# Shaping a minibinder against an Lrp/AsnC family regulator

The target was an Lrp/AsnC family transcriptional regulator from Tateyamaria sp., possibly a single domain of it: MEKLDNQDAKILRELQRDASLSLDQLADAIGLSRNACWRRVRAMDEAGIITGRVALVDPSAVGLGLMVFMQVRTHSHDPDWQTKFRTATQTISGILSVYRMTGDLDYLIRARVADMAGYDALYQQLIHLVPIADVSASFVMEEIKDTTALPL

The starting design was a 93-residue minibinder: GLVPVEFTRKQVELAIEIAEFFARRVRSRRIRRRLRRAAREYRRQLASGDYVLEAPPPSSLPPFSPDQTPEERWDASVDRFEAGIFEVGERVQ

Structure prediction before any mutation:
Amino acid sequence: MEKLDNQDAKILRELQRDASLSLDQLADAIGLSRNACWRRVRAMDEAGIITGRVALVDPSAVGLGLMVFMQVRTHSHDPDWQTKFRTATQTISGILSVYRMTGDLDYLIRARVADMAGYDALYQQLIHLVPIADVSASFVMEEIKDTTALPL
Amino acid sequence: GLVPVEFTRKQVELAIEIAEFFARRVRSRRIRRRLRRAAREYRRQLASGDYVLEAPPPSSLPPFSPDQTPEERWDASVDRFEAGIFEVGERVQ
């Protein structure tokens, strides 16, 4: 299983759409026998191509309706600073993604909180744990598209 | 020139929440007054049901600069609020 073939791609497309399908349902959707489908899914699991299976949750239903992007610039490229930043962002539960960026910004943080008070708490946690020179926050007004599905 | 920016009710409510939150947090009375004025304008939209703002295009707003003082950064942030862009820059030092 060193390279995905067309049948592997079909399986991944179906699983990204609905991972709760039974093996029989998945096999029927792809046009494979139950055993052939099972072997392919197992191989992709073992190879680490399938990294996990999770439920998707409506943020509004759980009171986390505010998404914010935080744009960070630092004065320092110090490895001690980078370690502190990495650790802080990995431990703050409202932080969902952290990217080291090209261009004018050093880092981009994607976070989800309940409201502005939640944002402030997250912001205060971050600046208390690591010295940051410059932060700007962009509050998401509308989530037009937010998908985990990769185009296969 | 000014261009129309159209909002939903929820987006106007969020704009109000953001502006009023930062109005309570800022130390400058002048910046606080500017934030409250921006919030009042959005409250006027909410009351009238007219969610169209005539604003400068986003390209006409200068980017945040590391050379800005904290108060200049707040003025730039309020300029964004008045233009329908909800980006706030904070100088930590």
């Amino acid at each position: 299983m060193e390279k995905l073939d067309n049948q592997d791609a079909k399986i991944l497309r179906e699983l990204q759409r609905d991972a709760s399908l039974s093996l029989d349902q998945l096999a029927d959707a792809i046009g494979l026998s139950r055993n052939a489908c099972w072997r392919r899914v197992r191989a992709m699991d073992e190879a680490g191509i399938i990294t996990g299976r999770v439920a998707l949750v409506d943020p509004s239903a759980v009171g986390l309706g505010l998404m914010v992007f935080m744009q960070v610039r630092t004065h320092s490229h110090d490895p001690d600073w980078q370690t502190k930043f990495r650790t802080a962002t990995q431990t703050i539960s409202g932080i969902l993604s952290v990217y080291r960026m090209t261009g004018d910004l050093d880092y981009l943080i994607r976070a989800r909180v309940a409201d502005m008070a939640g944002y402030d708490a997250l912001y205060q946690q971050l600046i208390h744990l690591v010295p940051i020179a410059d932060v700007s926050a962009s509050f998401v007004m509308e989530e037009i598209k937010d998908t985990t599905a990769l185009p296969l | 020139g000014l261009v129309p920016v159209e909002f939903t009710r929820k987006q106007v409510e969020l704009a109000i929440e953001i502006a009023e939150f930062f109005a309570r947090r800022v130390r400058s009375r002048r910046i606080r007054r500017r934030l409250r004025r921006a919030a009042r304008e959005y409250r006027r939209q909410l009351a009238s049901g007219d969610y169209v703002l005539e604003a400068p295009p986003p390209s006409s707003l200068p980017p945040f600069s590391p050379d800005q003082t904290p108060e200049e950064r707040w003025d730039a942030s309020v300029d964004r609020f008045e233009a329908g862009i909800f980006e706030v820059g904070e100088r930590v030092q």

The site combined a target strand, running from A133 to F139 and followed by M141, with a helix carrying M116, D120 and Y123. Binder residues 86 to 92, centered on strand 3, paired with the target strand through backbone hydrogen bonds. The binder's helix 1 lay across target M116, F139 and M141. Every structure and binding outcome described here was computed, not measured.

## Helix 1 and the strand beside it

Round 1 made the binder substitutions I18V and Q93I, and predicted binding was essentially unchanged. Valine, though smaller, still rested on target M116 and F139. I93 settled against target I132 and A133, where glutamine had only grazed A133, and binder F7 reached target M141. These added contacts brought no clear benefit, and the starting design remained the running best.

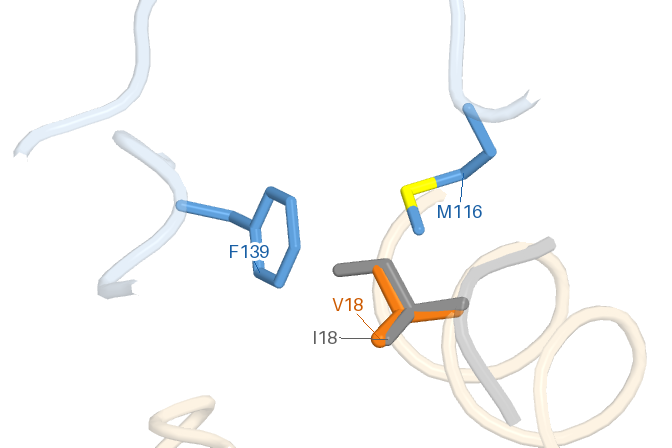
Binder substitution I18V beside target M116 and F139, with the old side chain gray, the new one orange and target residues blue. Throughout, dashed lines are the polar contacts of just the one model drawn; the text goes by what most predictions agree on, which may be fewer bonds.

Round 2 combined E17Q with Q93V, and the calculation showed no real preference. E17 had lain against target M116 and hydrogen-bonded to its backbone, whereas Q17 only brushed it. Position 93 stayed at the fringe, and binder E90 lost its packing on target Y123. These contacts appeared dispensable in this setting, and neither substitution was kept.

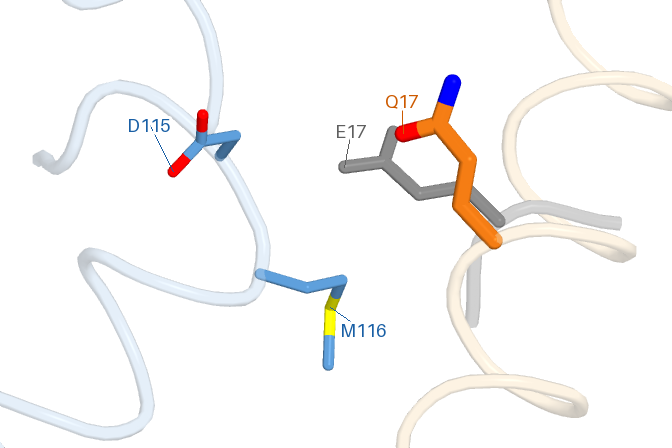
E17Q with target D115 and M116.

In round 3, F21W, F86M, V88M and G89Y produced a large predicted loss. No reliable complex emerged. Previously, F21 had covered target M116, A117 and D120, while F86 and V88 had paired with the backbone of target F139 and A137. Larger side chains at 21, 88 and 89 may have crowded the interface, but no single cause could be assigned.

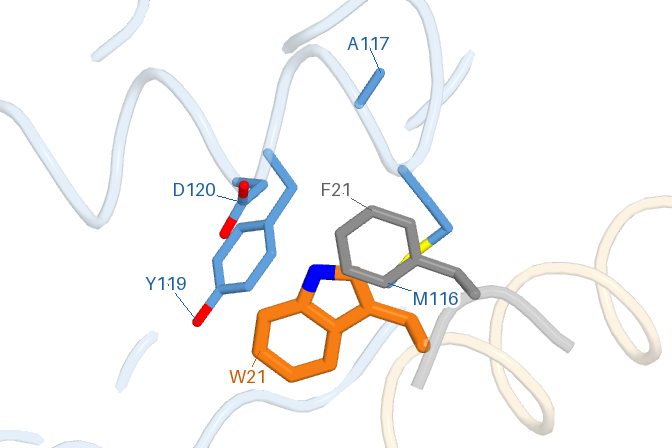
F21W with target M116, A117, Y119 and D120.

F22Y and P66W, in round 4, left predicted binding about where it was. Tyrosine preserved the ring's packing on target M116 and F139, suggesting room for a hydroxyl. W66 spread over target R73, H75 and A133, much more than proline had touched, yet this offered no evident advantage. The running best stayed the same.

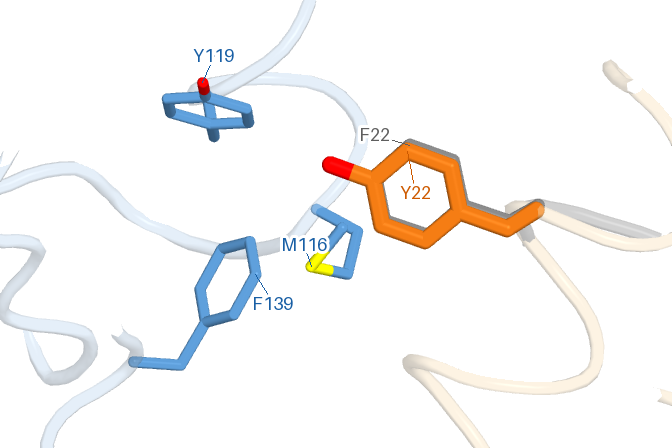
F22Y with target M116, Y119 and F139.

Round 5 introduced L14M, E17Y and F21H, with little change in predicted binding. M14 kept contact with target M141 but lost L66, and Y17 reproduced the glutamate's contacts with target M116. H21 stayed on M116 and hydrogen-bonded to target D120, while binder E90 gained a hydrogen bond to target Y119. New polar contacts may have offset lost packing, and the variant was not retained.

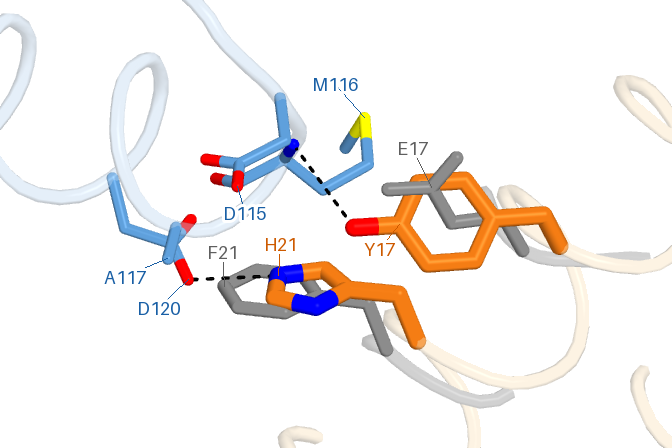
F21H and E17Y with target D115, M116, A117 and D120.

With F22N and V92L, round 6 was predicted to bind far worse. The variant could not be placed on the target with confidence. Asparagine removed a ring that had lain on target M116 and F139, a plausible penalty on such a nonpolar surface. Leucine lengthened a side chain that had fitted against target I132 and A133. Either could have been responsible.

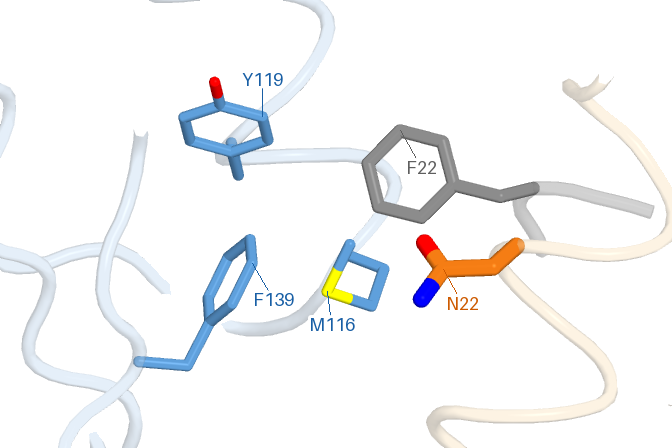
F22N, with the variant laid onto the earlier design's pose, beside target M116, Y119 and F139.

## Around target D120, D134 and S136

Round 7 paired F21V with E87Q and gave a predicted gain. V21 retained the contact with target M116 but gave up those with A117 and D120. Q87 hydrogen-bonded to target S136, which glutamate had scarcely touched, and binder R91 and V92 both came to rest on target D134. An amide can donate a hydrogen bond as well as accept one, which may have suited the serine, though the two contributions were not separated. This design became the running best.

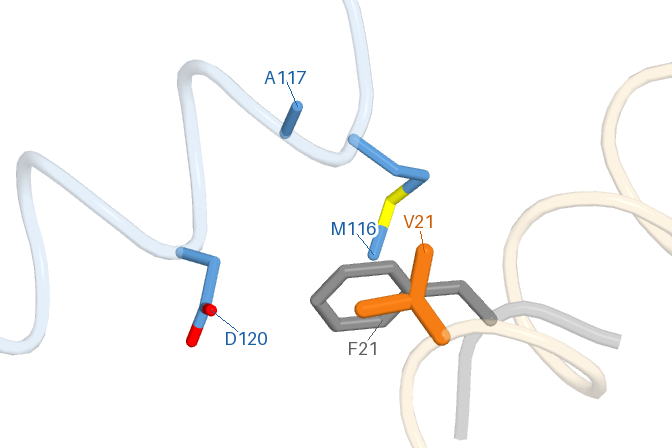
F21V with target M116, A117 and D120.

In round 8, E17Q, F22Y and R73L were together favored by the calculation. In the running best, E17 had sat near the like charge of target D115, and glutamine removed that likely repulsion while staying on M116. Y22 packed as phenylalanine had. Binder L73 gave up the arginine's salt bridge to target D134, so that bridge was evidently not essential. E17Q and F22Y had each appeared in neutral variants, so the benefit may have depended on R73L or on the new background. All three were carried forward.

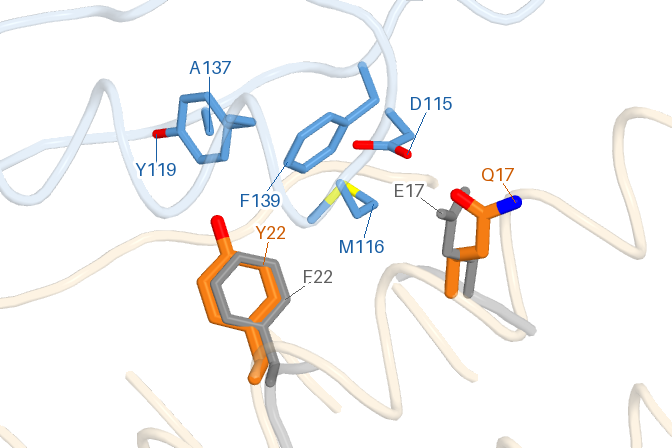
F22Y and E17Q with target D115, M116, Y119, A137 and F139.

Round 9 made a single substitution, G89R, and predicted binding was improved. Glycine had hardly touched target V135 and S136, whereas arginine lay across target L105 and S136. Its long aliphatic stem probably supplied packing that glycine could not. The gain came even though binder F64 left target S136 and binder R91 now sat near the positive charge of target R73. R89 joined the running best.

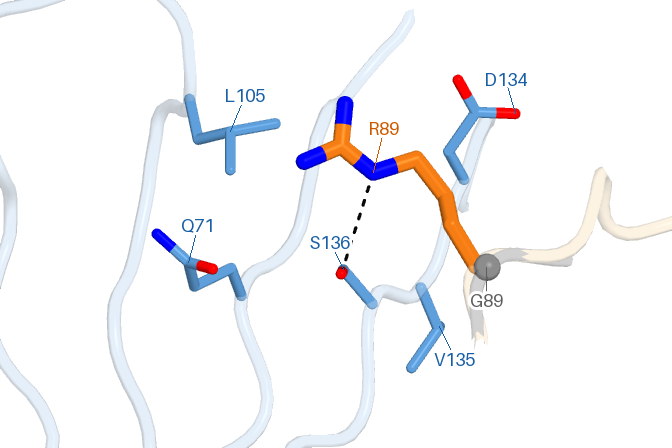
G89R with target Q71, L105, D134, V135 and S136.

R91V and V92W, in round 10, were strongly disfavored by the calculation. V91 lost the salt bridge and packing with target D134. W92 hydrogen-bonded to target Y123, but lost valine's backbone bond to A133 and its fit against I127, I132, A133 and D134. Binder R89 left target L105 for a salt bridge with D134, close to target R73. The end of the strand pairing seemed to have loosened, and the variant was dropped.

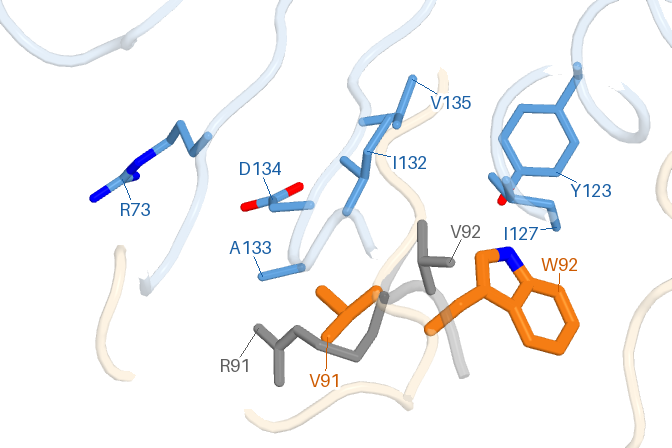
V92W and R91V with target R73, Y123, I127, I132, A133, D134 and V135.

## The periphery and the helix–strand interface

Round 11 brought together F7L, L35F, E54Q and F81L, and the design was predicted to bind better. L7 barely reached target M141, on which F7 had rested, and the other three positions had no steady target contact before or after. Binder Q17 gained a hydrogen bond to the backbone of target M116. These contacts did not readily explain the result, which might have reflected an adjustment within the binder's fold. All four substitutions entered the running best.

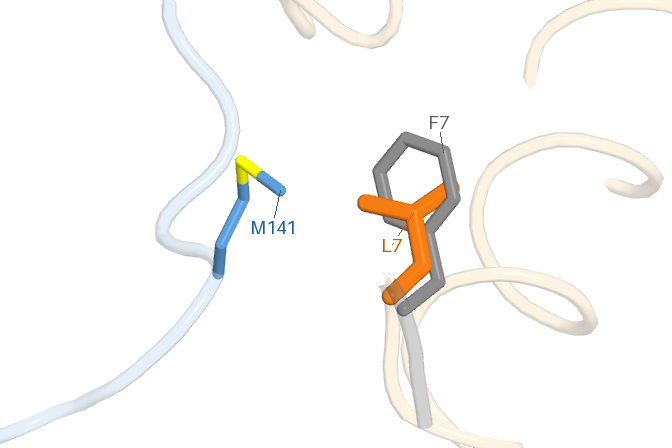
F7L with target M141.

Predicted binding was reduced in round 12 by L14I, I18L and V88T. I14 drew back from target L66 and M116, while L18 kept its packing and T88 its backbone bond to target A137. Elsewhere, binder Y22 lost target F139, and binder Q87 lost its hydrogen bond to S136. Binder R89 traded a salt bridge it had by then formed with target D104 for one with D134. Small changes in shape and polarity may thus have disturbed neighboring contacts, and none was kept.

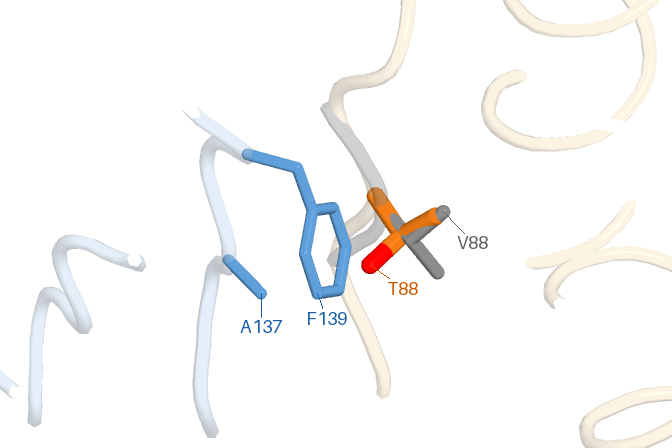
V88T with target A137 and F139.

Round 13 combined Q17V, E90V, R91F and V92Y, for a large predicted loss. No trustworthy binding arrangement was found. The new side chains could not reproduce the bonds from Q17 to the target M116 backbone, from E90 to target Y123, or from R91 to target D134. Tyrosine also added bulk where V92 had fitted closely. Any of these might have contributed.

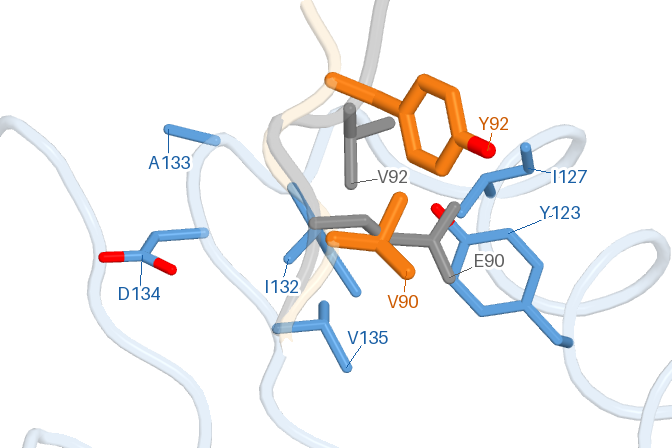
V92Y and E90V with target Y123, I127, I132, A133, D134 and V135.

The round 14 variant, carrying Y22F, R25W, E90Q and V92I, was predicted to bind worse. F22 and Q90 preserved the earlier contacts. W25 packed on target Y119, D120 and Y123, but replaced the salt bridge to D120 with a hydrogen bond. I92 kept its backbone bond while shifting from target I127 and D134 toward Y123 and V135, and binder R89 gained a salt bridge to D134, near target R73. The added aromatic packing may not have repaid the lost charge pair at D120 or the altered fit at 92. The running best stood.

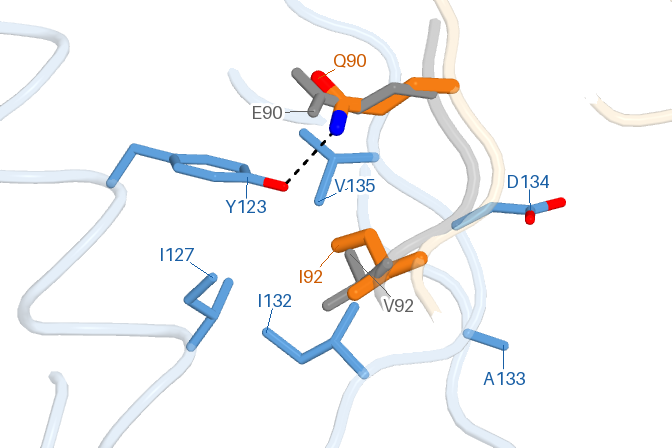
V92I and E90Q with target Y123, I127, I132, A133, D134 and V135.

Round 15 made Q11N, G84D, R89I and V92I, which the calculation disfavored heavily. The complex could not be modelled with confidence. Q11 had hydrogen-bonded to the backbone of target M141, which the shorter asparagine might not reach, and G84D put a charge near that same residue. Isoleucine at 89 could not form the salt bridge to target D104, and position 92 again grew larger. The individual effects remained unresolved.

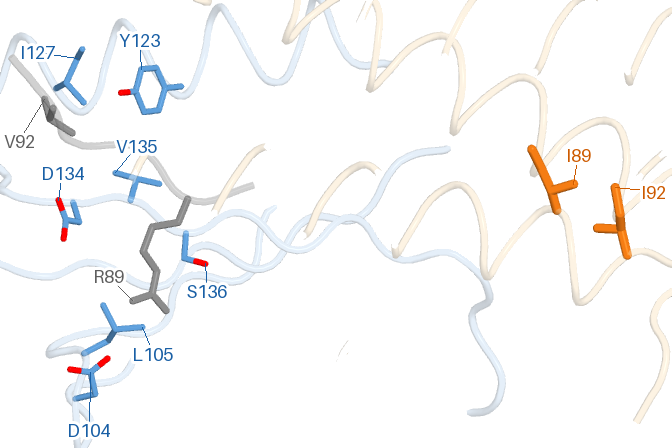
V92I and R89I, with the variant laid onto the earlier design's pose, beside target D104, L105, Y123, I127, D134, V135 and S136.

## The complete interface

The best design overall came from round 11. It carried F7L, E17Q, F21V, F22Y, L35F, E54Q, R73L, F81L, E87Q and G89R, and was predicted to bind far better than the starting design, with a confidently modelled interface.

Its sequence was: GLVPVELTRKQVELAIQIAEVYARRVRSRRIRRRFRRAAREYRRQLASGDYVLQAPPPSSLPPFSPDQTPEELWDASVDRLEAGIFQVRERVQ

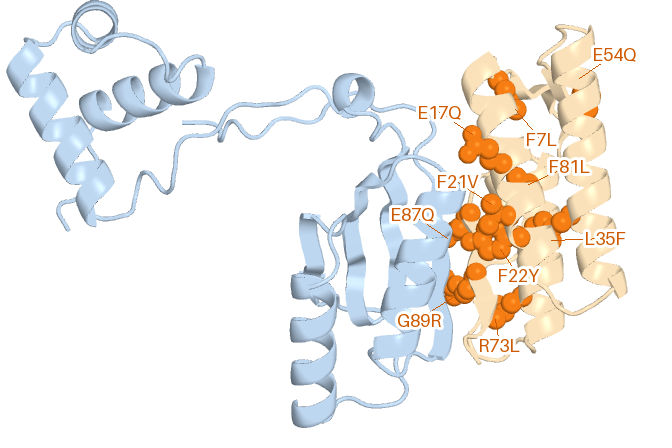
The whole final complex, with the target pale blue, the binder pale orange and side chains that differ from the start shown as orange spheres.

The predictions favored a binder strand whose residues 86, 88, 90 and 92 paired with the backbone of target F139, A137, V135 and A133. Along it, the preferred side chains were glutamine at 87 for target S136, glutamate at 90 for Y123, and arginine at 91 for D134. Arginine at 89, reaching target L105 and D104, was the only substitution shown to give a predicted gain by itself. Position 92 appeared to need a compact valine: every variant with a larger residue there fared worse, although each carried other substitutions too.

On helix 1, the calculations favored nonpolar packing from L14, I18 and V21, with an aromatic ring at 22, over target L66, M116 and F139. Glutamines at 11 and 17 bonded to the backbone of target M141 and M116, and R25 paired with target D120. Extra packing from positions 66 and 93 brought no evident predicted benefit. The features to avoid, as inferred from combined substitutions, were bulk at 92, loss of the ring at 22, and replacement of the arginines at 25, 89 and 91 with uncharged side chains.